# Varying an antibody against a bacterial CdiA-CT RNase A domain

The surface this antibody Fv covers runs from the end of a helix, through a polar loop, onto neighbouring strands and a second loop. It is rich in arginine and belongs to a bacterial CdiA-CT RNase A domain-containing protein.

Target sequence: MRSRSATYPDHETAQWATQQVVNANEQVIHRWLAQSTRSRLTIEASWPTRSEPVGRVLLQAMMLAGRGSVDVRAARVILRREPTRPHGFTVHATFPVYL

Starting Fv: VH: EVQLVESGGGLVQPGGSLRLSCAASGFTIKYERMNWVRQAPGKGLEWVGEISKYGEYTTTHYAESVKGRFTISRDDSKNSLYLQMNSLKTEDTAVYYCARREDDDDDDDDYSEYFDPWGQGTTVTVSS VL: DIVMTQTPLSLSVTPGQPASISCKSSQSLVDTDGDIFLNWVLQKPGQSPQRLIYEASNRFSGVPDRFSGSGSGTDFTLKISRVEAEDVGVYYCMQTYDTPTFGQGTKLEIK

Predicted structure:
Amino acid sequence: MRSRSATYPDHETAQWATQQVVNANEQVIHRWLAQSTRSRLTIEASWPTRSEPVGRVLLQAMMLAGRGSVDVRAARVILRREPTRPHGFTVHATFPVYL
Amino acid sequence: EVQLVESGGGLVQPGGSLRLSCAASGFTIKYERMNWVRQAPGKGLEWVGEISKYGEYTTTHYAESVKGRFTISRDDSKNSLYLQMNSLKTEDTAVYYCARREDDDDDDDDYSEYFDPWGQGTTVTVSS
Amino acid sequence: DIVMTQTPLSLSVTPGQPASISCKSSQSLVDTDGDIFLNWVLQKPGQSPQRLIYEASNRFSGVPDRFSGSGSGTDFTLKISRVEAEDVGVYYCMQTYDTPTFGQGTKLEIK
Repeated sequence: MRSRSATYPDHETAQWATQQVVNANEQVIHRWLAQSTRSRLTIEASWPTRSEPVGRVLLQAMMLAGRGSVDVRAARVILRREPTRPHGFTVHATFPVYL
Repeated sequence: EVQLVESGGGLVQPGGSLRLSCAASGFTIKYERMNWVRQAPGKGLEWVGEISKYGEYTTTHYAESVKGRFTISRDDSKNSLYLQMNSLKTEDTAVYYCARREDDDDDDDDYSEYFDPWGQGTTVTVSS
Repeated sequence: DIVMTQTPLSLSVTPGQPASISCKSSQSLVDTDGDIFLNWVLQKPGQSPQRLIYEASNRFSGVPDRFSGSGSGTDFTLKISRVEAEDVGVYYCMQTYDTPTFGQGTKLEIK
């Protein structure tokens, strides 16, 4: 399902969600850094039982129907390989997603 | 136009050394991920290694079959890529191609990686 | 390393007839957001490899529309709807999900 826009409500939530996505994917990141030459990695996590949403997403179908965005409880993070960083990567993009 | 031209191939004895060159034109090699790929006679393509596009933070990666024996480097002033091959074995006999690895991630909508362009190849023969 | 297995390893085709080449990977080549790290490369006789298809199904500029790619996950297919004499060569699938690896190649010949 395509989204047209995605927003976190604030920087604090963005930082929390980004960190949780990275933490949840530690093994995938380690394999990517050690065994792949691909320049970026896309990872995600969801928190379906979280009381507060982590952000809002405007789906293409909802925009075409003239409706508003929806609350979501998942986030996607795009990492870019960066050998000069202590962890070997930087966060290229982070955004809430509808899963 | 964008081109890659390899040179430096030849006949060498097992245990010997050889340095291959790859001259780039139509683009600046230090801003690109550059790769070596080889093809043994009558066989398929085999990736050899890659040098990153980070000039001051250059990193290299190698196939296990060549690790410790081959070294990839570049000379930005000559816009050229190199493959130093040491402790050569008969199984290193191949045509060696250089190739640029493109990654299309200026935007976050689509992401892909592929090799383009490829050089014409230079032949290395390791034989007694 | 991800093992790439092509079938068949050779094809002999009458001009104007279709051709189909299968490529199977030992693990998924699809990232979380649906990006597919599978490419097709053609090596014509006496030439270096050249780009053909990226992201499983997208033709590079200049590639005739009789070439089509499909598949996802671990199973991929390259089809030529009507083979022409200029299509002769060896076709490789390759993956860029991990350290690059290639299929064994499929040699296409004209009957």

Every structure and binding effect described here is computed, not measured. H: and L: mark the antibody's heavy and light chains, and target residues carry no prefix. Numbering is sequential along each chain. Each design is built on the template, the best design so far, and compared with it.

## H:p.Arg101Pro, H:p.Asp105Glu and H:p.Tyr111Leu

The predicted affinity of this triple mutant comes out far behind the starting template's. In the template, H:Arg101 hydrogen-bonds to Thr37, H:Asp105 forms a salt bridge with Arg80, and H:Tyr111 hydrogen-bonds to Ser39 and Arg40. Proline and leucine side chains cannot make such bonds, but the design has no reliable pose to confirm that explanation.

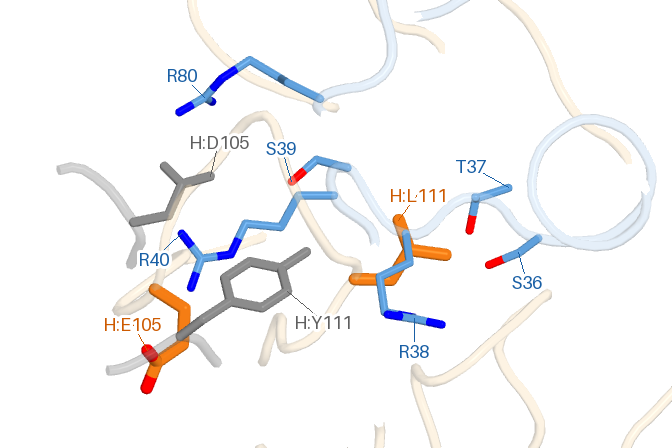
H:p.Tyr111Leu and H:p.Asp105Glu overlaid on the template pose near Ser39, Arg40 and Arg80, with old side chains gray, new ones orange and target residues blue. In every panel, a dashed line is a polar contact in that particular model; the text goes by what most predictions agree on, which may be fewer bonds.

## H:p.Arg33Gln, H:p.Tyr57Phe and L:p.Asp98Gly

Modelled engagement of the target wanes sharply with these mutations, leaving the antibody's placement uncertain. Beforehand, H:Arg33 bonds to the Thr37 backbone, H:Tyr57 rests on Thr84, and L:Asp98 pairs with Arg31. Glycine forfeits that salt bridge, one possible cause among the three changes.

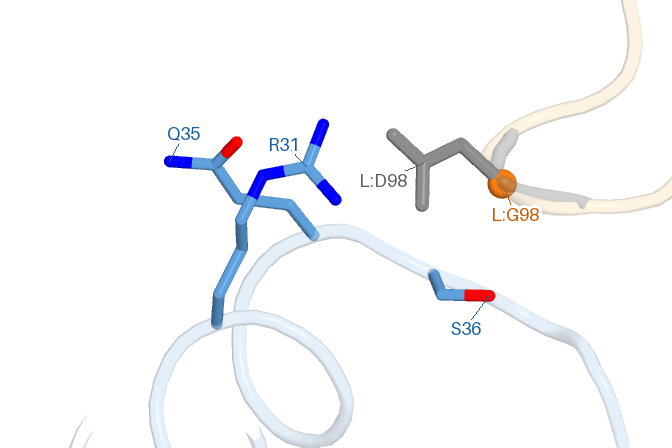
L:p.Asp98Gly overlaid on the template pose near Arg31, Gln35 and Ser36.

## H:p.Arg101Asn, L:p.Thr32Pro and L:p.Thr99Glu

Think of this trio as a predicted upgrade to binding. H:Asn101 gives up the arginine's bond to Thr37. L:Pro32 still lies against Thr42 and Glu44, losing threonine's bond to Thr42 while its backbone bonds to Arg76. L:Glu99 keeps the backbone pairing with Gln35 and leans on that residue.

Proline may stiffen the first light-chain loop, though no mutation is isolated. All three enter the template.

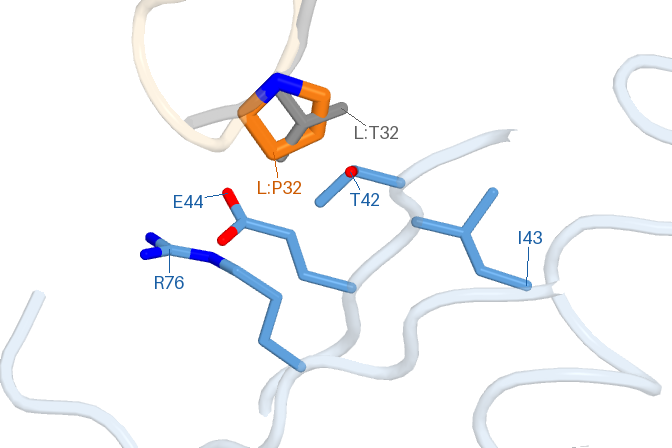
L:p.Thr32Pro beside Thr42, Glu44 and Arg76.

## L:p.Asp31Asn

L:p.Asp31Asn leaves the antibody a much weaker predicted binder, with no dependable pose. L:Asp31 only grazes Thr42 in this template, so direct contacts explain little. Asparagine is similar in size but neutral, suggesting that negative charge matters near this basic surface.

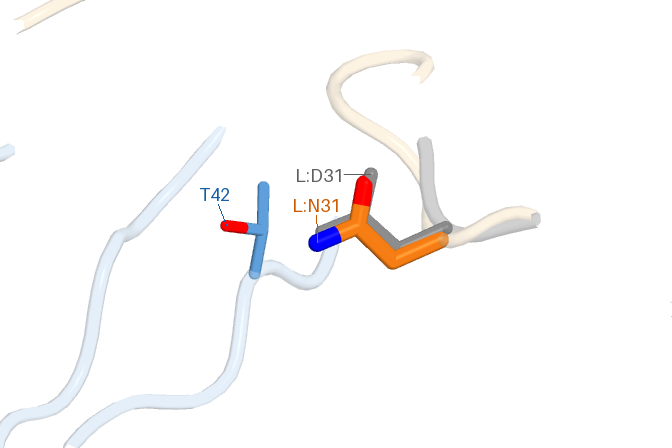
L:p.Asp31Asn overlaid on the template pose near Thr42.

## L:p.Glu99Phe

L:p.Glu99Phe is expected to make the antibody a tighter binder than the template. Glutamate contacts only Gln35, whereas phenylalanine keeps the backbone bond there and spreads across Ala34, Gln35, Ser36 and Thr37. Its flat ring probably covers the helix-to-loop junction better than a flexible, charged side chain. L:Phe99 joins the template.

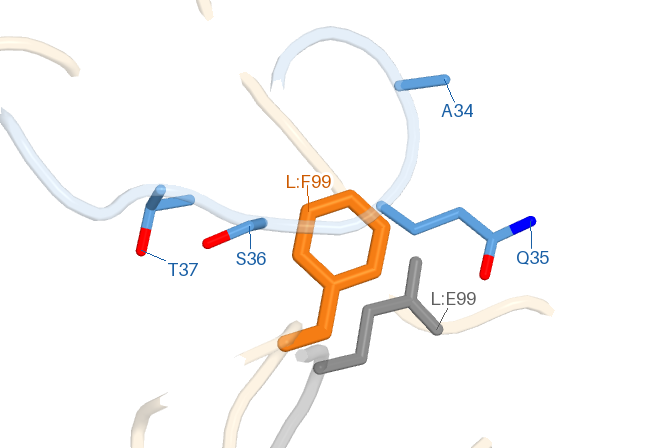
L:p.Glu99Phe beside Ala34, Gln35, Ser36 and Thr37.

## H:p.Asp110Trp

The H:p.Asp110Trp change badly hurts predicted binding. H:Asp110 merely brushes Met1 and Arg2, and the tryptophan cannot be placed reliably. Lost charge or added bulk could be responsible, but the contacts do not say.

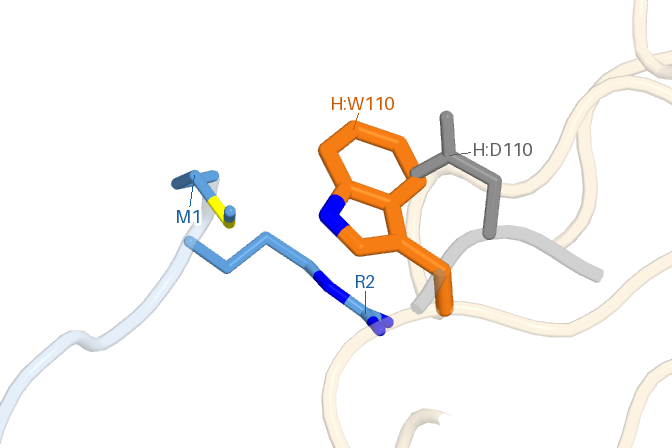
H:p.Asp110Trp beside Met1 and Arg2.

## L:p.Asp31Gly

The computed affinity of the L:p.Asp31Gly design falls far behind the template's. L:Asp31 now hydrogen-bonds to Thr42, while the glycine design finds no convincing pose. As with asparagine, the missing carboxylate is a plausible cause.

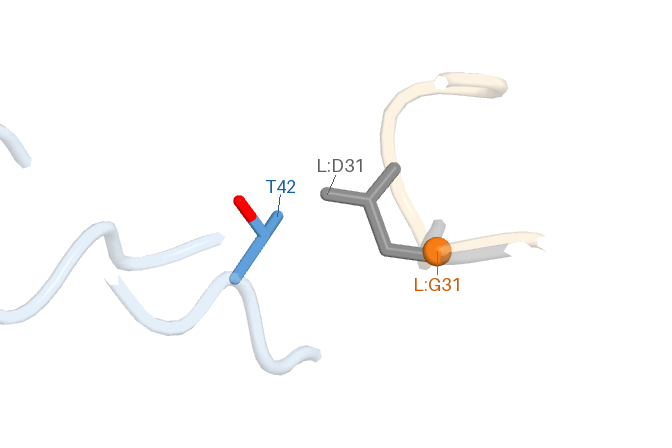
L:p.Asp31Gly overlaid on the template pose near Thr42.

## H:p.Tyr57Phe, L:p.Asp31Lys and L:p.Pro32Leu

Predicted engagement drops steeply with this combination, and the new contacts are unresolved. In the template, H:Tyr57 bonds to the Pro83 backbone, L:Asp31 bonds to Thr42, and L:Pro32 nestles against Thr42, Glu44 and Arg76. Reversing the L:Asp31 charge fits the earlier losses there, although the other mutations may contribute.

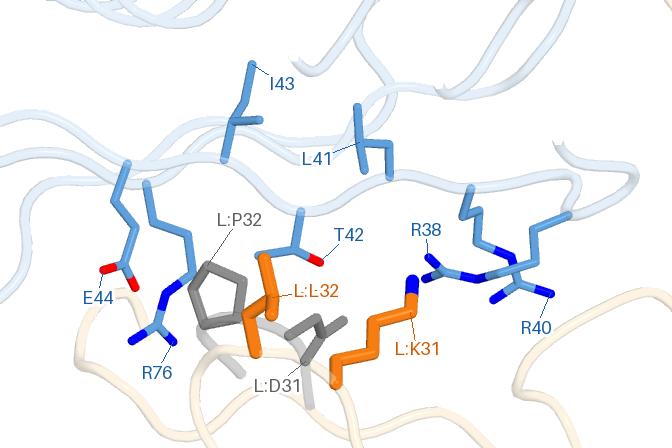
L:p.Pro32Leu and L:p.Asp31Lys near Arg38, Thr42, Glu44 and Arg76.

## H:p.Tyr111His and L:p.Phe99Tyr

Think of this pair as a large downgrade to modelled binding. H:Tyr111 bonds to the Ser39 backbone and lies along Arg40, while L:Phe99 covers Ala34 through Thr37. Histidine shortens the reach, and tyrosine adds a hydroxyl that may be hard to bury. Without a trustworthy pose, both explanations remain guesses.

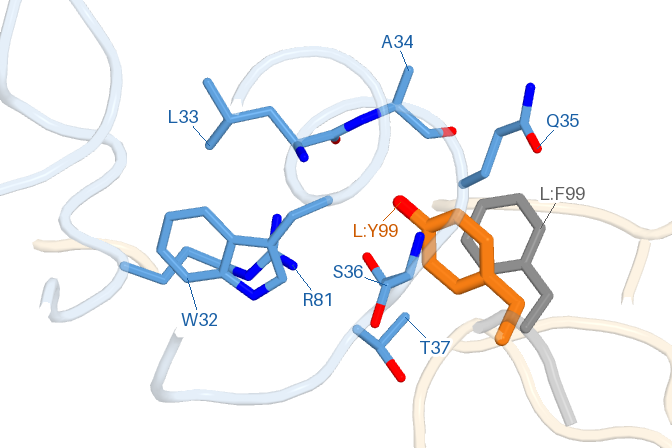
L:p.Phe99Tyr overlaid on the template pose near Ala34 through Thr37.

## H:p.Arg33Lys and H:p.Tyr54Asn

These two mutations leave a far weaker predicted binder that settles into no clear position. H:Arg33 bonds to both backbone and side chain of Thr37, and H:Tyr54 sits against Arg81 and Pro83. Lysine keeps the charge without arginine's branched hydrogen-bond donors, and asparagine lacks the ring. Either loss could matter.

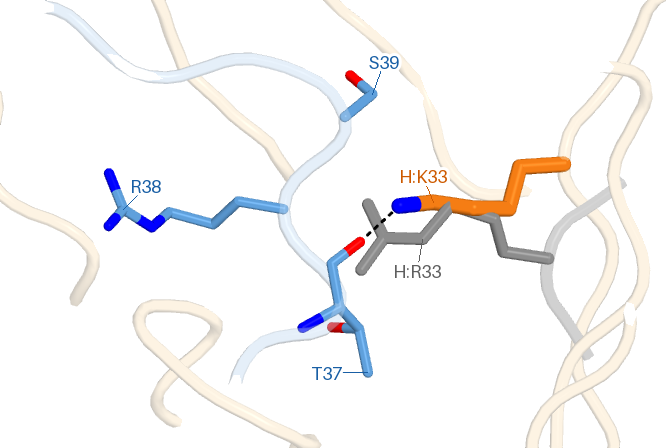
H:p.Arg33Lys beside Thr37, Arg38 and Ser39.

## H:p.Asp108Lys, L:p.Gln27Tyr and L:p.Tyr97Trp

This set is expected to make a much looser binder. In the template, H:Asp108 touches Met1, L:Gln27 bonds to Arg31, and L:Tyr97 flanks Arg38 while its backbone bonds to Ser36 and Arg38. The design's pose is uncertain, but larger rings may crowd the site and lysine may repel the basic target.

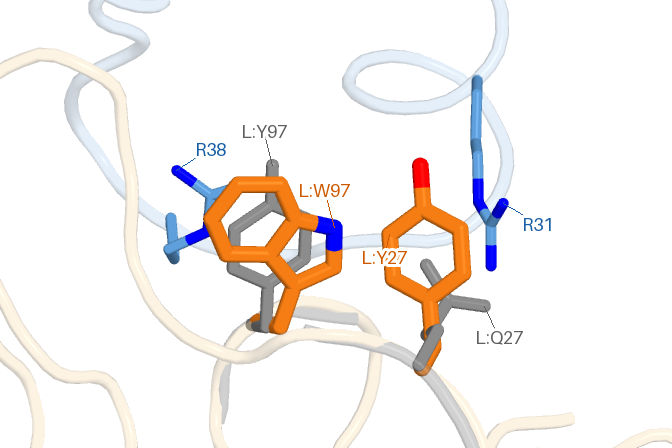
L:p.Tyr97Trp and L:p.Gln27Tyr overlaid on the template pose near Arg31 and Arg38.

## H:p.Arg33Gln, H:p.Tyr111Asp and L:p.Asp98Glu

Together these changes are about neutral for predicted binding, so the template stays. H:Gln33 keeps only the bond to the Thr37 backbone, and L:Glu98 preserves the Arg31 salt bridge while reaching Gln35. H:Asp111 loses tyrosine's bond to Ser39 and scarcely meets Arg40. New bonds from H:Asp105 to both residues may compensate.

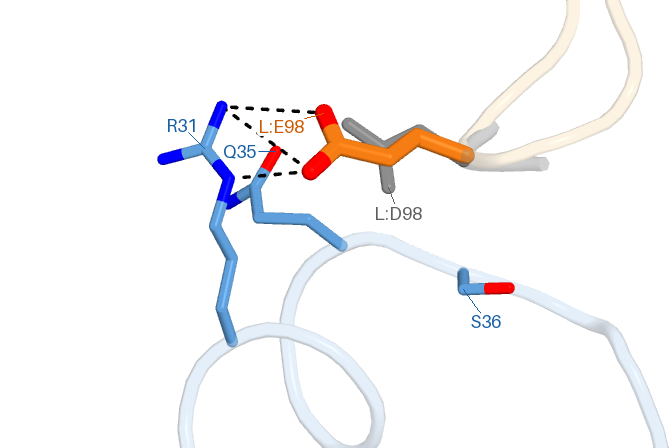
L:p.Asp98Glu beside Arg31, Gln35 and Ser36.

## H:p.Arg33Trp, H:p.Glu113Gln and L:p.Thr96Val

Set against the template, this design's computed affinity comes out far behind, and no credible complex emerges. H:Arg33 normally bonds to Thr37, H:Glu113 lies against Arg38, and L:Thr96 skims Ser36 and Arg38. Bulk beside Thr37 or lost charge beside Arg38 could spoil the fit.

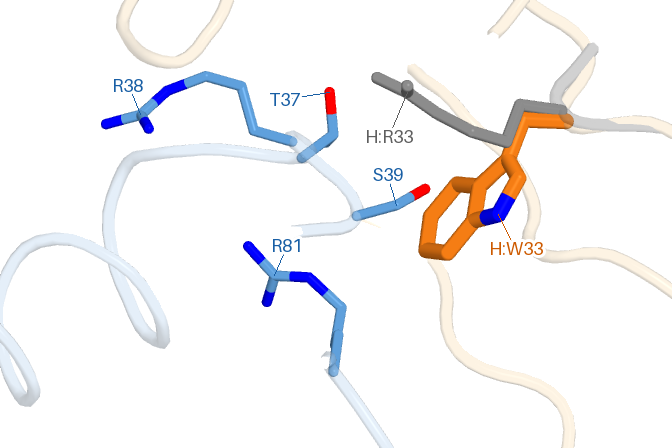
H:p.Arg33Trp overlaid on the template pose near Thr37, Arg38 and Ser39.

## H:p.Tyr57Phe

With H:p.Tyr57Phe alone, modelled engagement persists essentially unchanged. The bond to the Pro83 backbone disappears, but the ring still covers Pro83 and Thr84. The hydroxyl seems dispensable, which points to the accompanying mutations in the earlier designs carrying this change. The template keeps tyrosine.

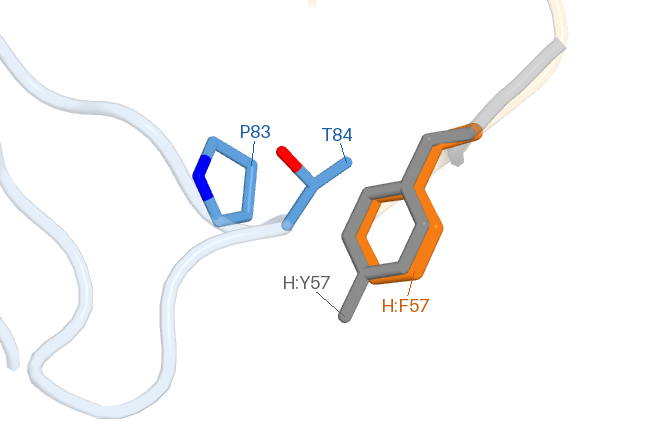
H:p.Tyr57Phe beside Pro83 and Thr84.

## H:p.Tyr57Met, H:p.Asp107Gln and L:p.Phe37Glu

Count these mutations as a severe downgrade to predicted binding. They remove the H:Tyr57 ring from Pro83 and Thr84 and the L:Phe37 ring from Arg38, and neutralize H:Asp107, whose backbone bonds to Arg40. Lost aromatic packing may contribute, but the new arrangement is too uncertain to tell.

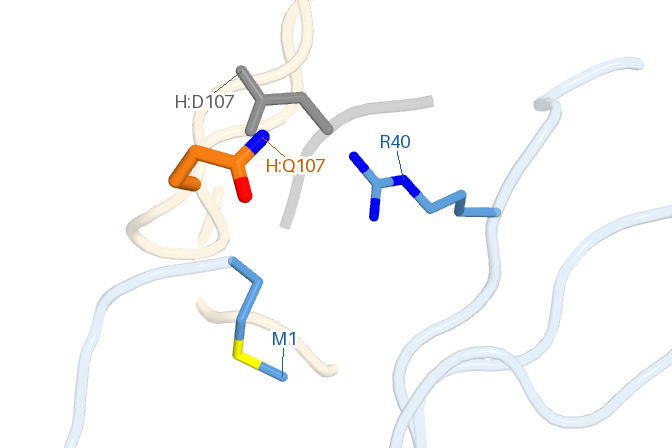
H:p.Asp107Gln overlaid on the template pose near Met1 and Arg40.

## H:p.Asn101Arg and H:p.Asp108Tyr

This pair leaves the antibody a stronger predicted binder. H:Asn101 has no lasting contact, and returning to the starting arginine restores a bond to Thr37. H:Tyr108 rests on Phe95, whereas aspartate touches Met1. H:Tyr111 and H:Glu113 also gain bonds to Arg40 and Ser39, respectively.

Longer reach and ring-to-ring packing may both help, but their shares cannot be separated. Both mutations enter the template.

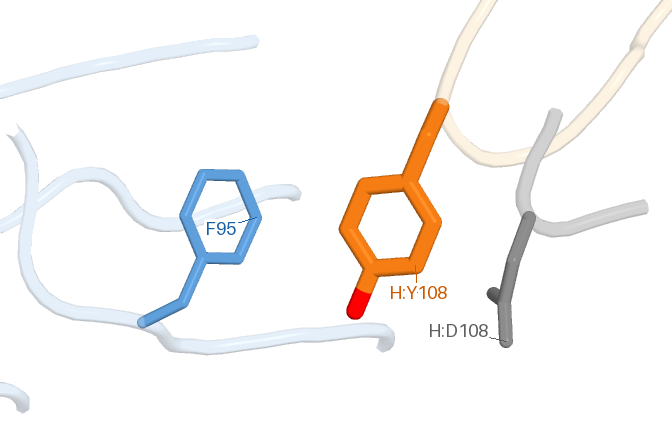
H:p.Asp108Tyr beside Phe95, with the old binder overlaid on the new pose.

## H:p.Glu50Leu and H:p.Tyr111Gln

These mutations are predicted to give a far looser binder with no well-defined pose. H:Glu50 hydrogen-bonds to Thr37, which leucine's side chain cannot do. H:Tyr111 bonds to Ser39 and Arg40, and glutamine may not reproduce its reach or packing.

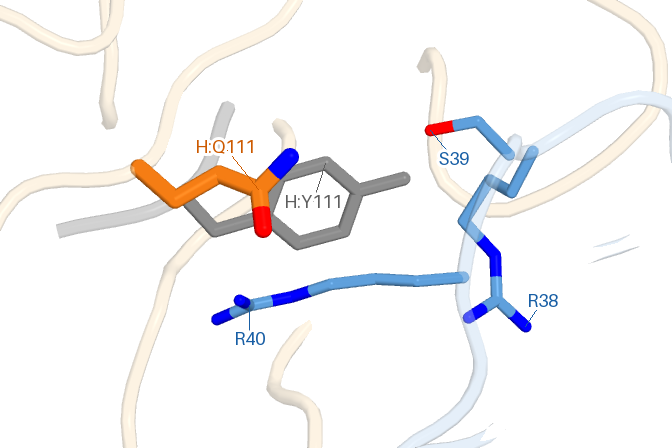
H:p.Tyr111Gln overlaid on the template pose near Arg38, Ser39 and Arg40.

## H:p.Glu50Thr, L:p.Gln27Trp and L:p.Phe37Gln

This combination hurts computed binding. H:Thr50 loses glutamate's bond to Thr37, L:Trp27 loses glutamine's bond to Arg31, and L:Gln37 hardly reaches Arg38, where phenylalanine packs. H:Tyr54 and H:Tyr57 also leave Pro83 as H:Tyr31 moves in, suggesting that the whole antibody shifts.

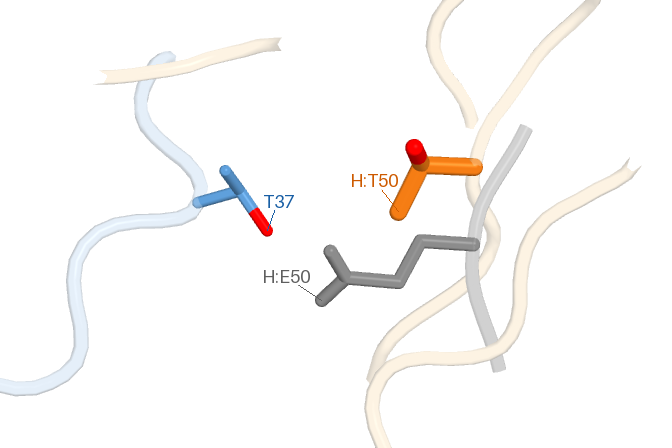
H:p.Glu50Thr beside Thr37.

## What this target wants from a binder

The best design carries L:p.Thr32Pro, L:p.Thr99Phe and H:p.Asp108Tyr relative to the start. Its predicted binding is far better, and its interface is modelled with confidence.

Final Fv: VH: EVQLVESGGGLVQPGGSLRLSCAASGFTIKYERMNWVRQAPGKGLEWVGEISKYGEYTTTHYAESVKGRFTISRDDSKNSLYLQMNSLKTEDTAVYYCARREDDDDDYDDYSEYFDPWGQGTTVTVSS VL: DIVMTQTPLSLSVTPGQPASISCKSSQSLVDPDGDIFLNWVLQKPGQSPQRLIYEASNRFSGVPDRFSGSGSGTDFTLKISRVEAEDVGVYYCMQTYDFPTFGQGTKLEIK

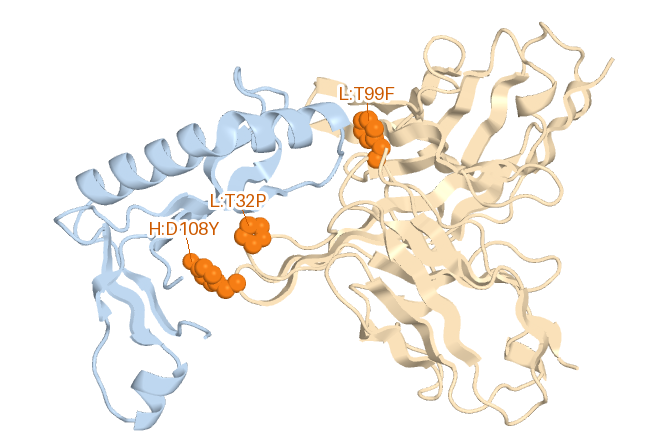
The final complex, with the target pale blue, the binder pale orange and side chains that differ from the start as orange spheres.

The predictions favor polar partners for Thr37 through Arg40. H:Arg33, H:Glu50 and H:Arg101 hydrogen-bond to Thr37, while H:Asp103, H:Tyr111 and H:Glu113 hold Ser39. They also favor acids opposite the arginines: H:Asp105 at Arg40 and Arg80, L:Asp33 at Arg76, and L:Asp98 at Arg31.

Around this polar core, the preferred side chains are rings: L:Phe99 over Gln35 through Thr37, L:Phe37 and L:Tyr97 on Arg38, H:Tyr108 on Phe95, L:Pro32 on Thr42, and H:Tyr54 and H:Tyr57 on Pro83. Only L:Phe99 shows a predicted gain in isolation, and H:Tyr57 can spare its hydroxyl.

The clearest changes to avoid are replacing L:Asp31 and swapping H:Asp110 for tryptophan, both costly in the predictions despite sparse contacts. Combinations that strip hydrogen bonds or rings from around the central loop also usually fare poorly.